The surface this nanobody covered was a mostly helical face of a putative PIN family toxin from unclassified Elusimicrobiota. Exposed hydrophobic side chains lay among arginines and glutamates, with a short nonpolar loop at one edge.

Target sequence: MVRVVLDTNVFISMLLKSRNCLKIRETFLNNLFEVIISPNLMREFLLTVRKEKFKDIFSRREIENLIELINTDMALIIPEEKISICRDSADNIILECAAAGKADFIVTGDNDLLALKSFRKIRIITPINFLKIL

Starting nanobody: QVQLQESGGGLVQPGGSLRLSCAASGSIFDVDMLGWYRQPPGKQREWVATIFSSGSTSYADSVKGRFAISRDNAKNTVYLQMNDLKPEDTAVYYCNALDVRSFSWGQGTQVTVSS

The predicted pose of the binder on its target:
Amino acid sequence: MVRVVLDTNVFISMLLKSRNCLKIRETFLNNLFEVIISPNLMREFLLTVRKEKFKDIFSRREIENLIELINTDMALIIPEEKISICRDSADNIILECAAAGKADFIVTGDNDLLALKSFRKIRIITPINFLKIL
Amino acid sequence: QVQLQESGGGLVQPGGSLRLSCAASGSIFDVDMLGWYRQPPGKQREWVATIFSSGSTSYADSVKGRFAISRDNAKNTVYLQMNDLKPEDTAVYYCNALDVRSFSWGQGTQVTVSS
């Protein structure tokens, strides 16, 4: 089974039902790939969805439902290695989760991560390019 | 950062009950999520139950109807009431706390369900 780390923006796009992420959501719900998550990555999600720009977009119940989906359907990985090759700590958290979880892909729109192209044989690709391999 | 200490584990027969406690070093009132995870022998840590700051609760399918998570803010304590225990519930149980500032784990408490 293909193992994937999704960045926080991909999670948010699934909640907003973005056209680019609807197929990823459908494919995940049909168990065609496994999503890996870490405690720090879940914390980054909570920080992001609580920002002022999202306060009127996400109901409390919608956020709780997504967290329930994460808890029930995603693989929890607890990284032990610290990685600090990116300036942004949020990007390093993604790399830590992916390395510890032995991910095949990191799916992100973040140009700083995409510029790496890969990390320890983990391929870093956009949501659009990930759709092409599903 | 909240420090967490689990207690209340032990050996119990199938069908029995245990109540786990998780004492926090500080206030849990404004913690976004409090939860319980467990690690069965030779397996990865798995989610058991969550209680949100809203009071809403959520449970893994394997424990629904048998386990109940609750909290007592005055005592800064989270509880897991475990009923109708089965051998499959044997694990080290960890509580956790998540808010925007930190993610904390306890040290764990062993639950063994055996005849």
């Amino acid at each position: 089974m293909v193992r994937v780390v999704l960045d926080t923006n991909v999670f948010i796009s699934m909640l907003l039902k973005s056209r680019n992420c609807l197929k990823i959501r459908e494919t995940f719900l049909n168990n065609l790939f496994e999503v890996i998550i870490s405690p720090n990555l879940m914390r980054e999600f909570l920080l992001t969805v609580r920002k002022e720009k999202f306060k009127d977009i996400f109901s409390r119940r919608e956020i709780e439902n997504l967290i329930e989906l994460i808890n029930t359907d995603m693989a929890l990985i607890i990284p032990e290695e610290k990685i600090s090759i990116c300036r942004d700590s949020a990007d390093n958290i993604i790399l830590e989760c992916a390395a510890a979880g032995k991910a095949d892909f990191i799916v992100t729109g973040d140009n700083d991560l995409l510029a790496l192209k890969s990390f320890r044989k983990i391929r870093i690709i956009t949501p659009i390019n990930f759709l092409k391999i599903l | 950062q909240v420090q967490l200490q689990e207690s209340g584990g032990g050996l119990v027969q199938p069908g029995g009950s245990l109540r786990l406690s998780c004492a926090a070093s500080g206030s849990i009132f404004d913690v976004d999520m409090l939860g319980w995870y467990r690690q069965p022998p030779g397996k990865q840590r798995e989610w058991v139950a969550t209680i949100f700051s809203s009071g809403s609760t959520s449970y893994a399918d394997s424990v629904k109807g048998r386990f109940a998570i609750s909290r007592d803010n005055a005592k800064n304590t989270v509880y897991l009431q475990m009923n109708d225990l089965k051998p499959e519930d044997t694990a080290v149980y960890y509580c956790n706390a998540l808010d925007v500032r930190s993610f904390s784990w306890g040290q764990g408490t062993q639950v063994t369900v055996s005849s």

All structures and binding outcomes here came from computation, and none was measured. Numbering runs sequentially along each chain, without an antibody scheme. Every mutation was made in the nanobody and compared with the parent sequence, meaning the best design up to that point.

The first round combined V100→P and R101→K in CDR3 and was predicted to weaken binding. Valine had rested against target R50, whereas proline lay against target L47, and the backbone hydrogen bond from position 101 to target R43 disappeared. That suggested a shifted loop, though this round could not separate the two mutations.

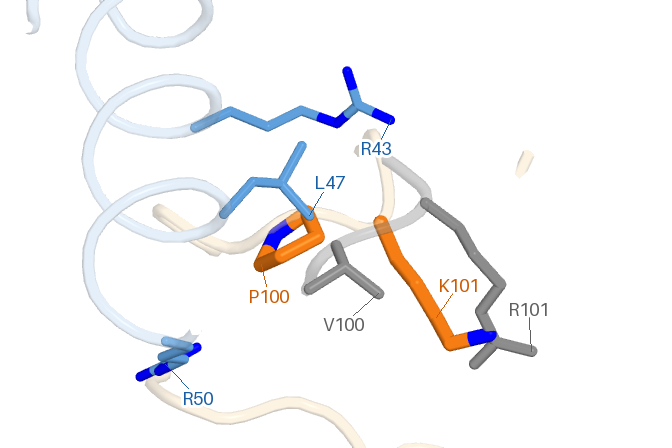
V100→P and R101→K near target R43, L47 and R50, with old side chains in gray, new ones in orange and target residues in blue. These views use one predicted model apiece and draw its polar contacts as dashes; the discussion ignores those that don't recur across predictions.

F52→R with S54→E, both in CDR2, ranked far worse. F52 had covered target E64 and I67, and S54 had hydrogen-bonded to E64, but the variant could not be placed reliably on the target. Losing an aromatic ring over an isoleucine and putting an acid beside a glutamate were both plausible causes.

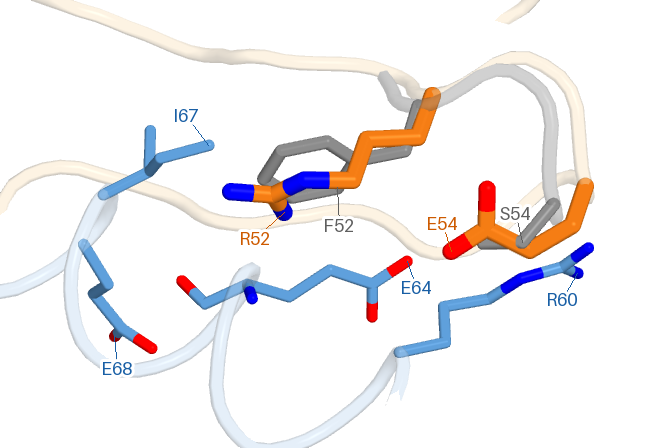
F52→R and S54→E overlaid on the earlier pose, near target R60, E64, I67 and E68.

For V100→P alone, the predicted effect was negative. Proline reached target L46 and L47 as well as R50, but nanobody L98 lost target L46, F103 lost target P39, and W47 lost target T72. The rigid ring may have gained its local packing at its neighbors' expense.

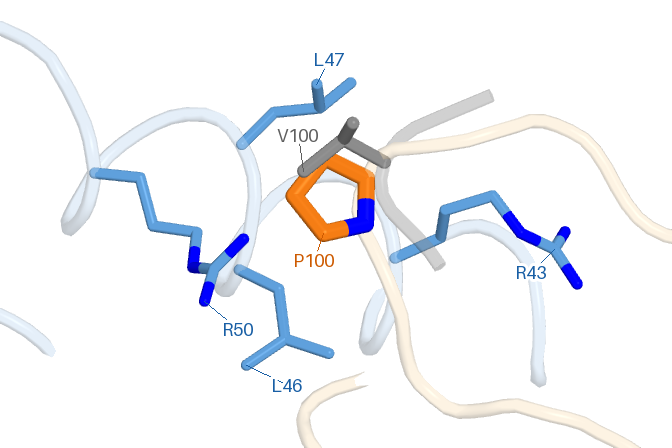
V100→P beside target R43, L46, L47 and R50.

R101→K alone ranked about the same. The hydrogen bond to target R43 survived, as was reasonable for a bond made by the backbone. This also pointed to proline as the main liability in the first round.

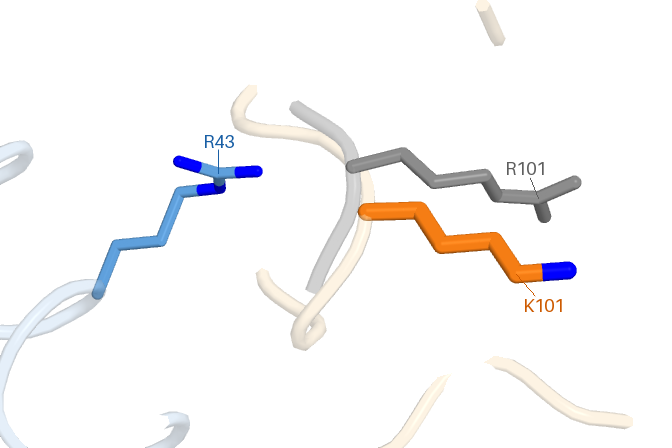
R101→K beside target R43.

Pairing F29→S in CDR1 with R101→K was predicted to strengthen binding. Neither residue at position 29 held a lasting contact with the target, and K101 only grazed target R43, so the contacts did not explain the gain. Since lysine alone had been neutral, serine probably mattered, perhaps through the shape of CDR1. Both mutations entered the parent sequence.

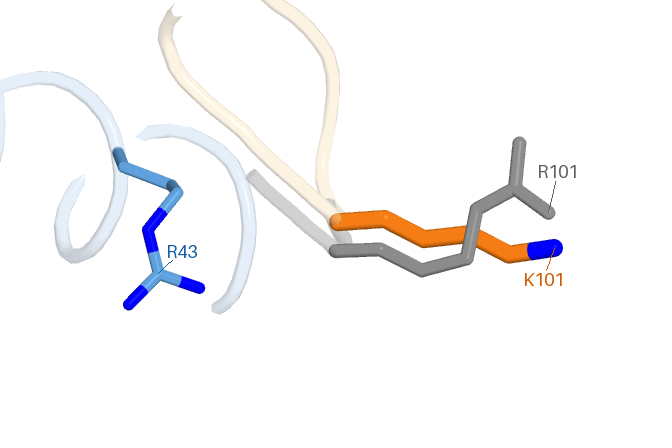
R101→K, from the variant that also carried F29→S, beside target R43.

D32→Y in CDR1 was predicted to boost binding and was carried forward too. Aspartate had touched target L46 and formed a salt bridge with R50. Tyrosine gave up that charge pair but lay against target L46, R50 and I67, while nanobody M33 lost target M42. A broad ring spanning the hydrophobic patch was apparently worth more here than the salt bridge.

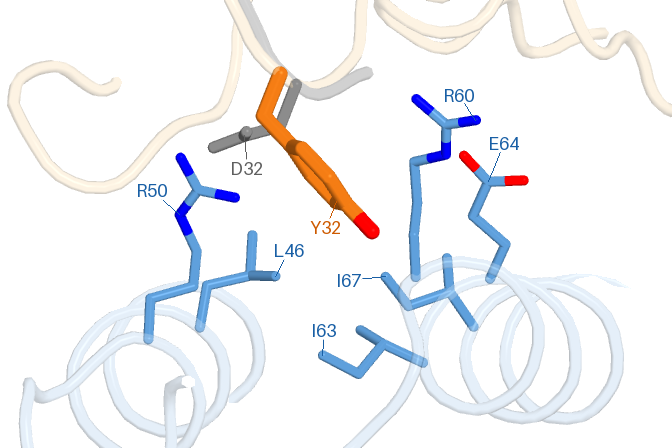
D32→Y among target L46, R50, R60, I63, E64 and I67.

On this new parent sequence, V100→P left predicted binding essentially unchanged. Both residues made a backbone hydrogen bond to target R43 and touched L47, and proline added L46. The loop seemed to accommodate the ring in this setting, but valine stayed.

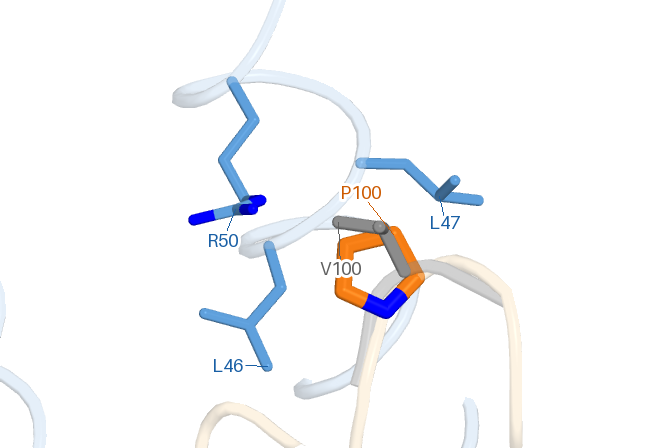
V100→P near target L46, L47 and R50.

S54→K was predicted to diminish binding sharply, and no dependable binding pose emerged. Serine had sat against target R60 while hydrogen-bonding to E64. Lysine might have looked like a partner for that glutamate, but it also brought length and positive charge next to the arginine. With both charged replacements faring badly, one of them in a pair, small size seemed the likelier requirement.

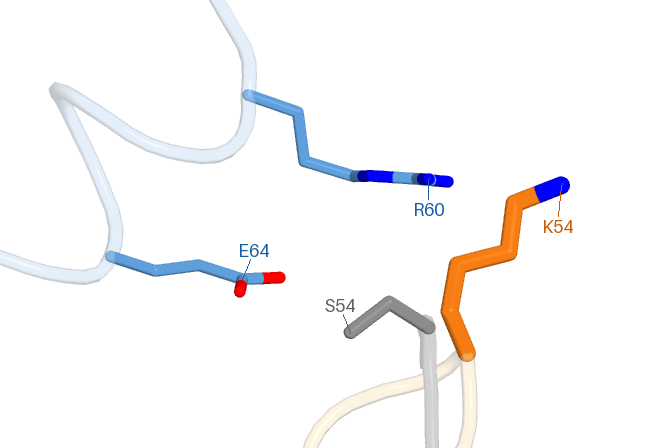
S54→K overlaid on the earlier pose, near target R60 and E64.

S102→Q in CDR3 had a neutral predicted effect and was not kept. Serine and glutamine each only brushed target R43, so the longer side chain found little to do.

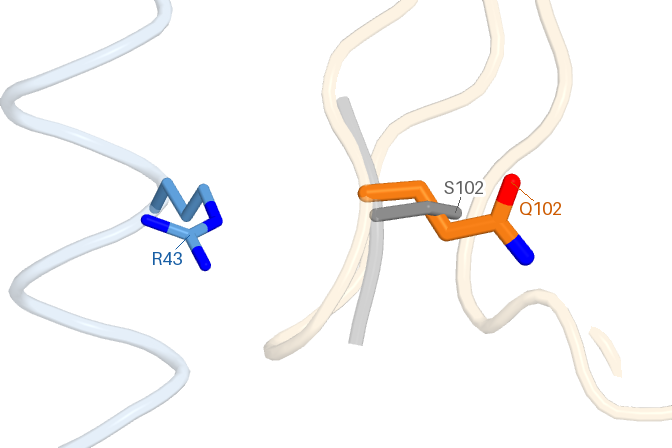
S102→Q near target R43.

Y32→W together with S102→E ranked worse. Tryptophan retained tyrosine's contacts with target L46, R50 and I67 and added I63, while glutamate remained at the fringe of target R43 without forming a salt bridge. The contacts gave no clear reason for the decline, and either mutation could have been responsible.

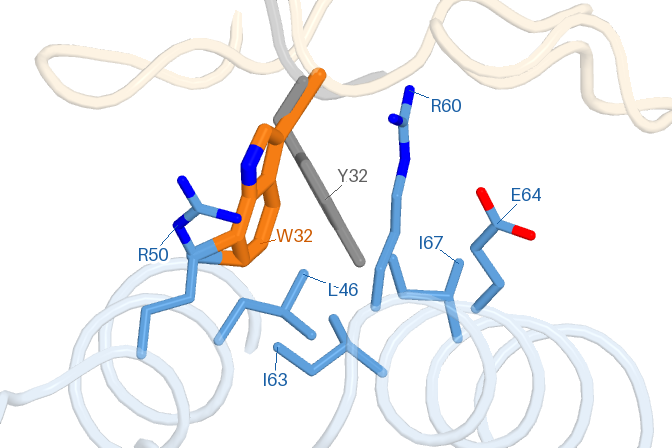
Y32→W among target L46, R50, R60, I63, E64 and I67.

F52→H was predicted to weaken binding greatly. Phenylalanine had packed against target E64 and I67, while the histidine variant had no trustworthy pose. As with the earlier arginine, a more polar side chain was probably a poor cover for the isoleucine and the glutamate's carbon chain.

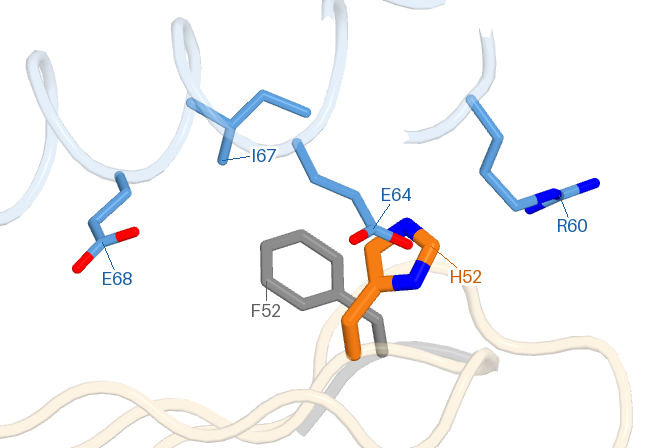
F52→H near target R60, E64, I67 and E68.

For S58→H in CDR2, the predicted effect was strongly negative. Histidine kept serine's contact with target E68 and even hydrogen-bonded to it, but framework R45 lost target I78. The larger residue may have nudged the whole nanobody, although these changes hardly accounted for so large a drop.

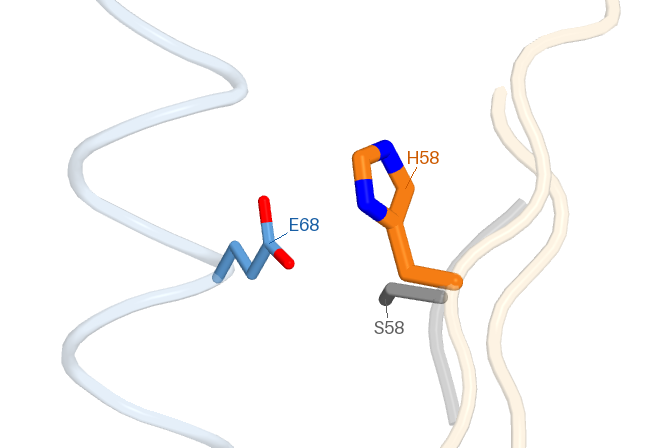
S58→H beside target E68.

M33→Q in CDR1 ranked better and joined the parent sequence. Glutamine preserved methionine's packing on target I67 and added a hydrogen bond to N71, a fitting role for a side chain with a carbon stem and an amide tip. Nearby, nanobody V31 gained a backbone hydrogen bond to target R60, and Y32 left target L46, touched R60 and hydrogen-bonded to R50. Nanobody S54 lost target R60 and S56 lost its bond to target E64, so the benefit probably reflected a wider resettling of the loops.

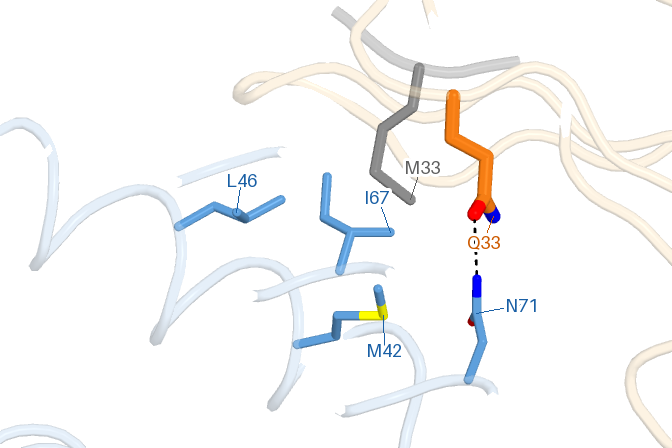
M33→Q among target M42, L46, I67 and N71.

With Q33 in place, V100→P was predicted to diminish binding severely. Valine had packed on target L46 and R50, while proline touched L47 and R50. Nanobody Y32 returned to target L46 and lost both its packing and its hydrogen bond with R50, and V31 lost its bond to target R60. A mutation tolerated earlier now appeared to undo the new CDR1 arrangement.

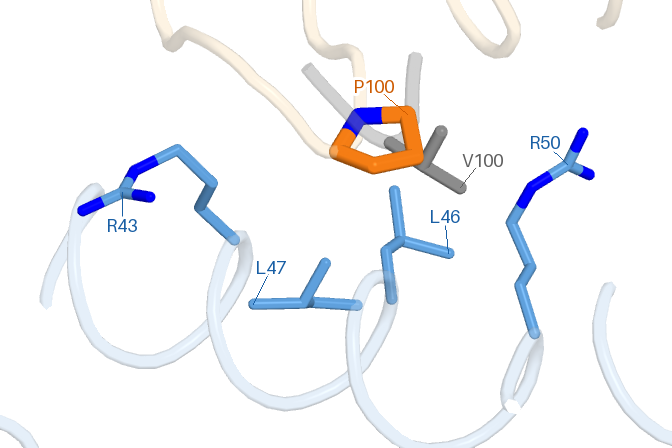
V100→P beside target R43, L46, L47 and R50.

Y32→D combined with V100→P ranked about level with the parent sequence, which was retained. Aspartate restored the salt bridge to target R50 and touched I67, but lacked tyrosine's reach to R60 and I63. Proline traded target L46 for L47 and made a backbone hydrogen bond to R43. The bonds from nanobody V31 to target R60 and S53 to target E64 were lost, as was F52's contact with target E68. Still, aspartate offset the penalty of proline alone, suggesting that positions 32 and 100 were coupled through their shared neighbor, target R50.

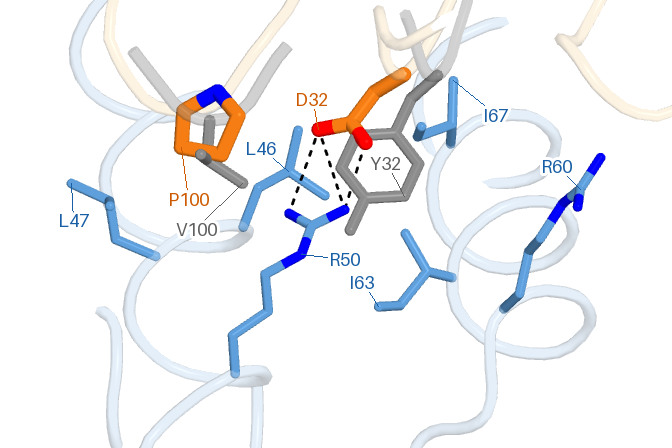
Y32→D and V100→P among target L46, L47, R50, R60, I63 and I67.

D30→E in CDR1 plus L98→Y in CDR3 was predicted to weaken binding. Position 30 lost its backbone hydrogen bond to target R60 and merely skimmed R50. Tyrosine kept leucine's contacts with target M42 and L46 but exchanged I67 for P39. Nanobody D99 gained a salt bridge to target R50, yet V31 lost its bond to target R60, and Q33 and Y37 lost theirs to target N71. Those losses probably outweighed the gain, though neither mutation could be singled out.

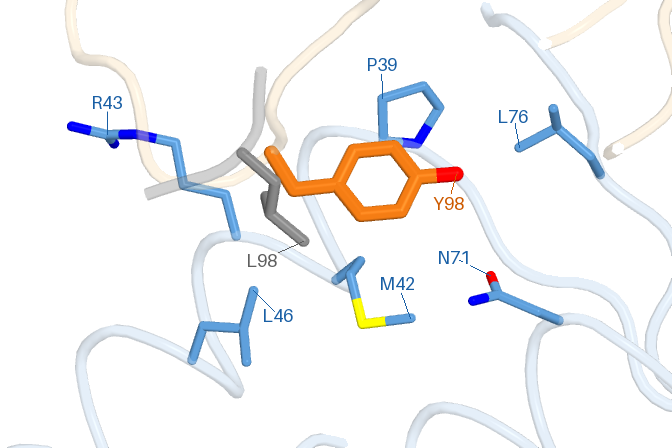
L98→Y near target P39, M42, R43, L46, N71 and L76, with the old nanobody overlaid on the new pose.

G55→D in CDR2 made no real difference to predicted binding and was left out. Neither residue engaged the target consistently, and a new contact between framework Q44 and target I77 brought no evident benefit.

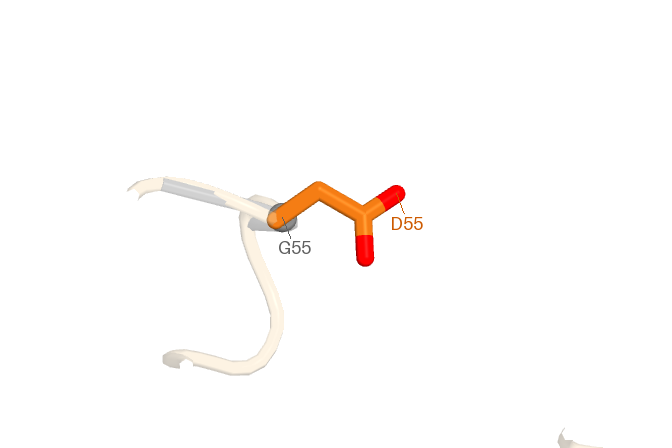
G55→D, with no target residue close enough to be drawn.

Q33→S ranked worse. Serine scarcely reached target I67 and made no hydrogen bond to N71, and a new contact from nanobody V100 to target L47 did not compensate. Polarity alone was evidently not enough without glutamine's length.

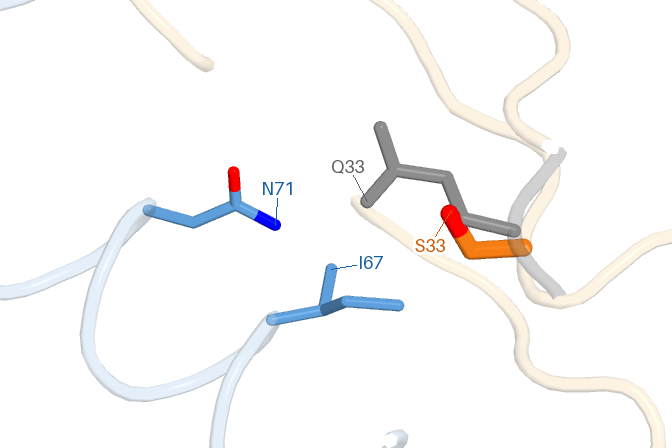
Q33→S near target I67 and N71.

The best design was therefore the one from the M33→Q round, carrying F29→S, D32→Y, M33→Q and R101→K. It ranked far better than the start, and its interface was modelled with confidence.

Final nanobody: QVQLQESGGGLVQPGGSLRLSCAASGSISDVYQLGWYRQPPGKQREWVATIFSSGSTSYADSVKGRFAISRDNAKNTVYLQMNDLKPEDTAVYYCNALDVKSFSWGQGTQVTVSS

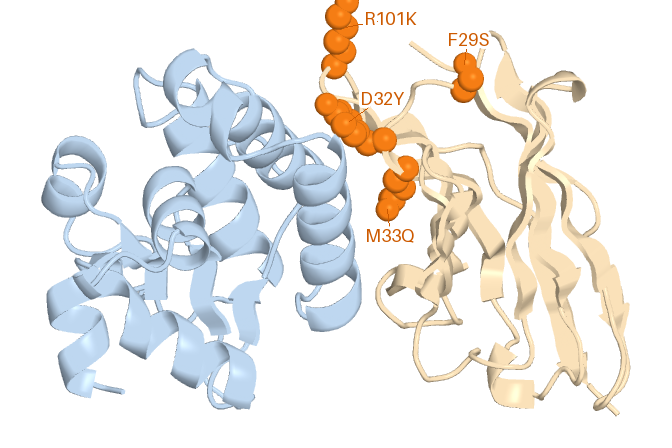
The final complex, with the target in pale blue, the nanobody in pale orange and side chains that differ from the start as orange spheres.

On this target, the predictions favored covering the hydrophobic patch around M42, L46 and I67 while hydrogen-bonding to the polar residues around it. In CDR1, that meant tyrosine at 32 against target R50, R60, I63 and I67, glutamine at 33 reaching from target I67 to N71, and backbone bonds from 30 and 31 to target R60. In CDR2, they favored phenylalanine at 52 over target I67 and small serines at 54 and 58 facing target E64 and E68. CDR3 kept aliphatic L98 and V100 against target L46, while framework Y37, R45, W47 and W105, which were never varied, covered the target's edge from N71 to I78.

The predictions argued against a polar replacement at nanobody position 52, bulky or charged residues at 54, histidine at 58 and a short side chain at 33. Proline at 100 was neutral at best and depended heavily on its neighbors. The single substitutions at 55, 101 and 102 mattered little, and an extra contact or salt bridge was no guarantee of stronger predicted binding when contacts elsewhere were lost.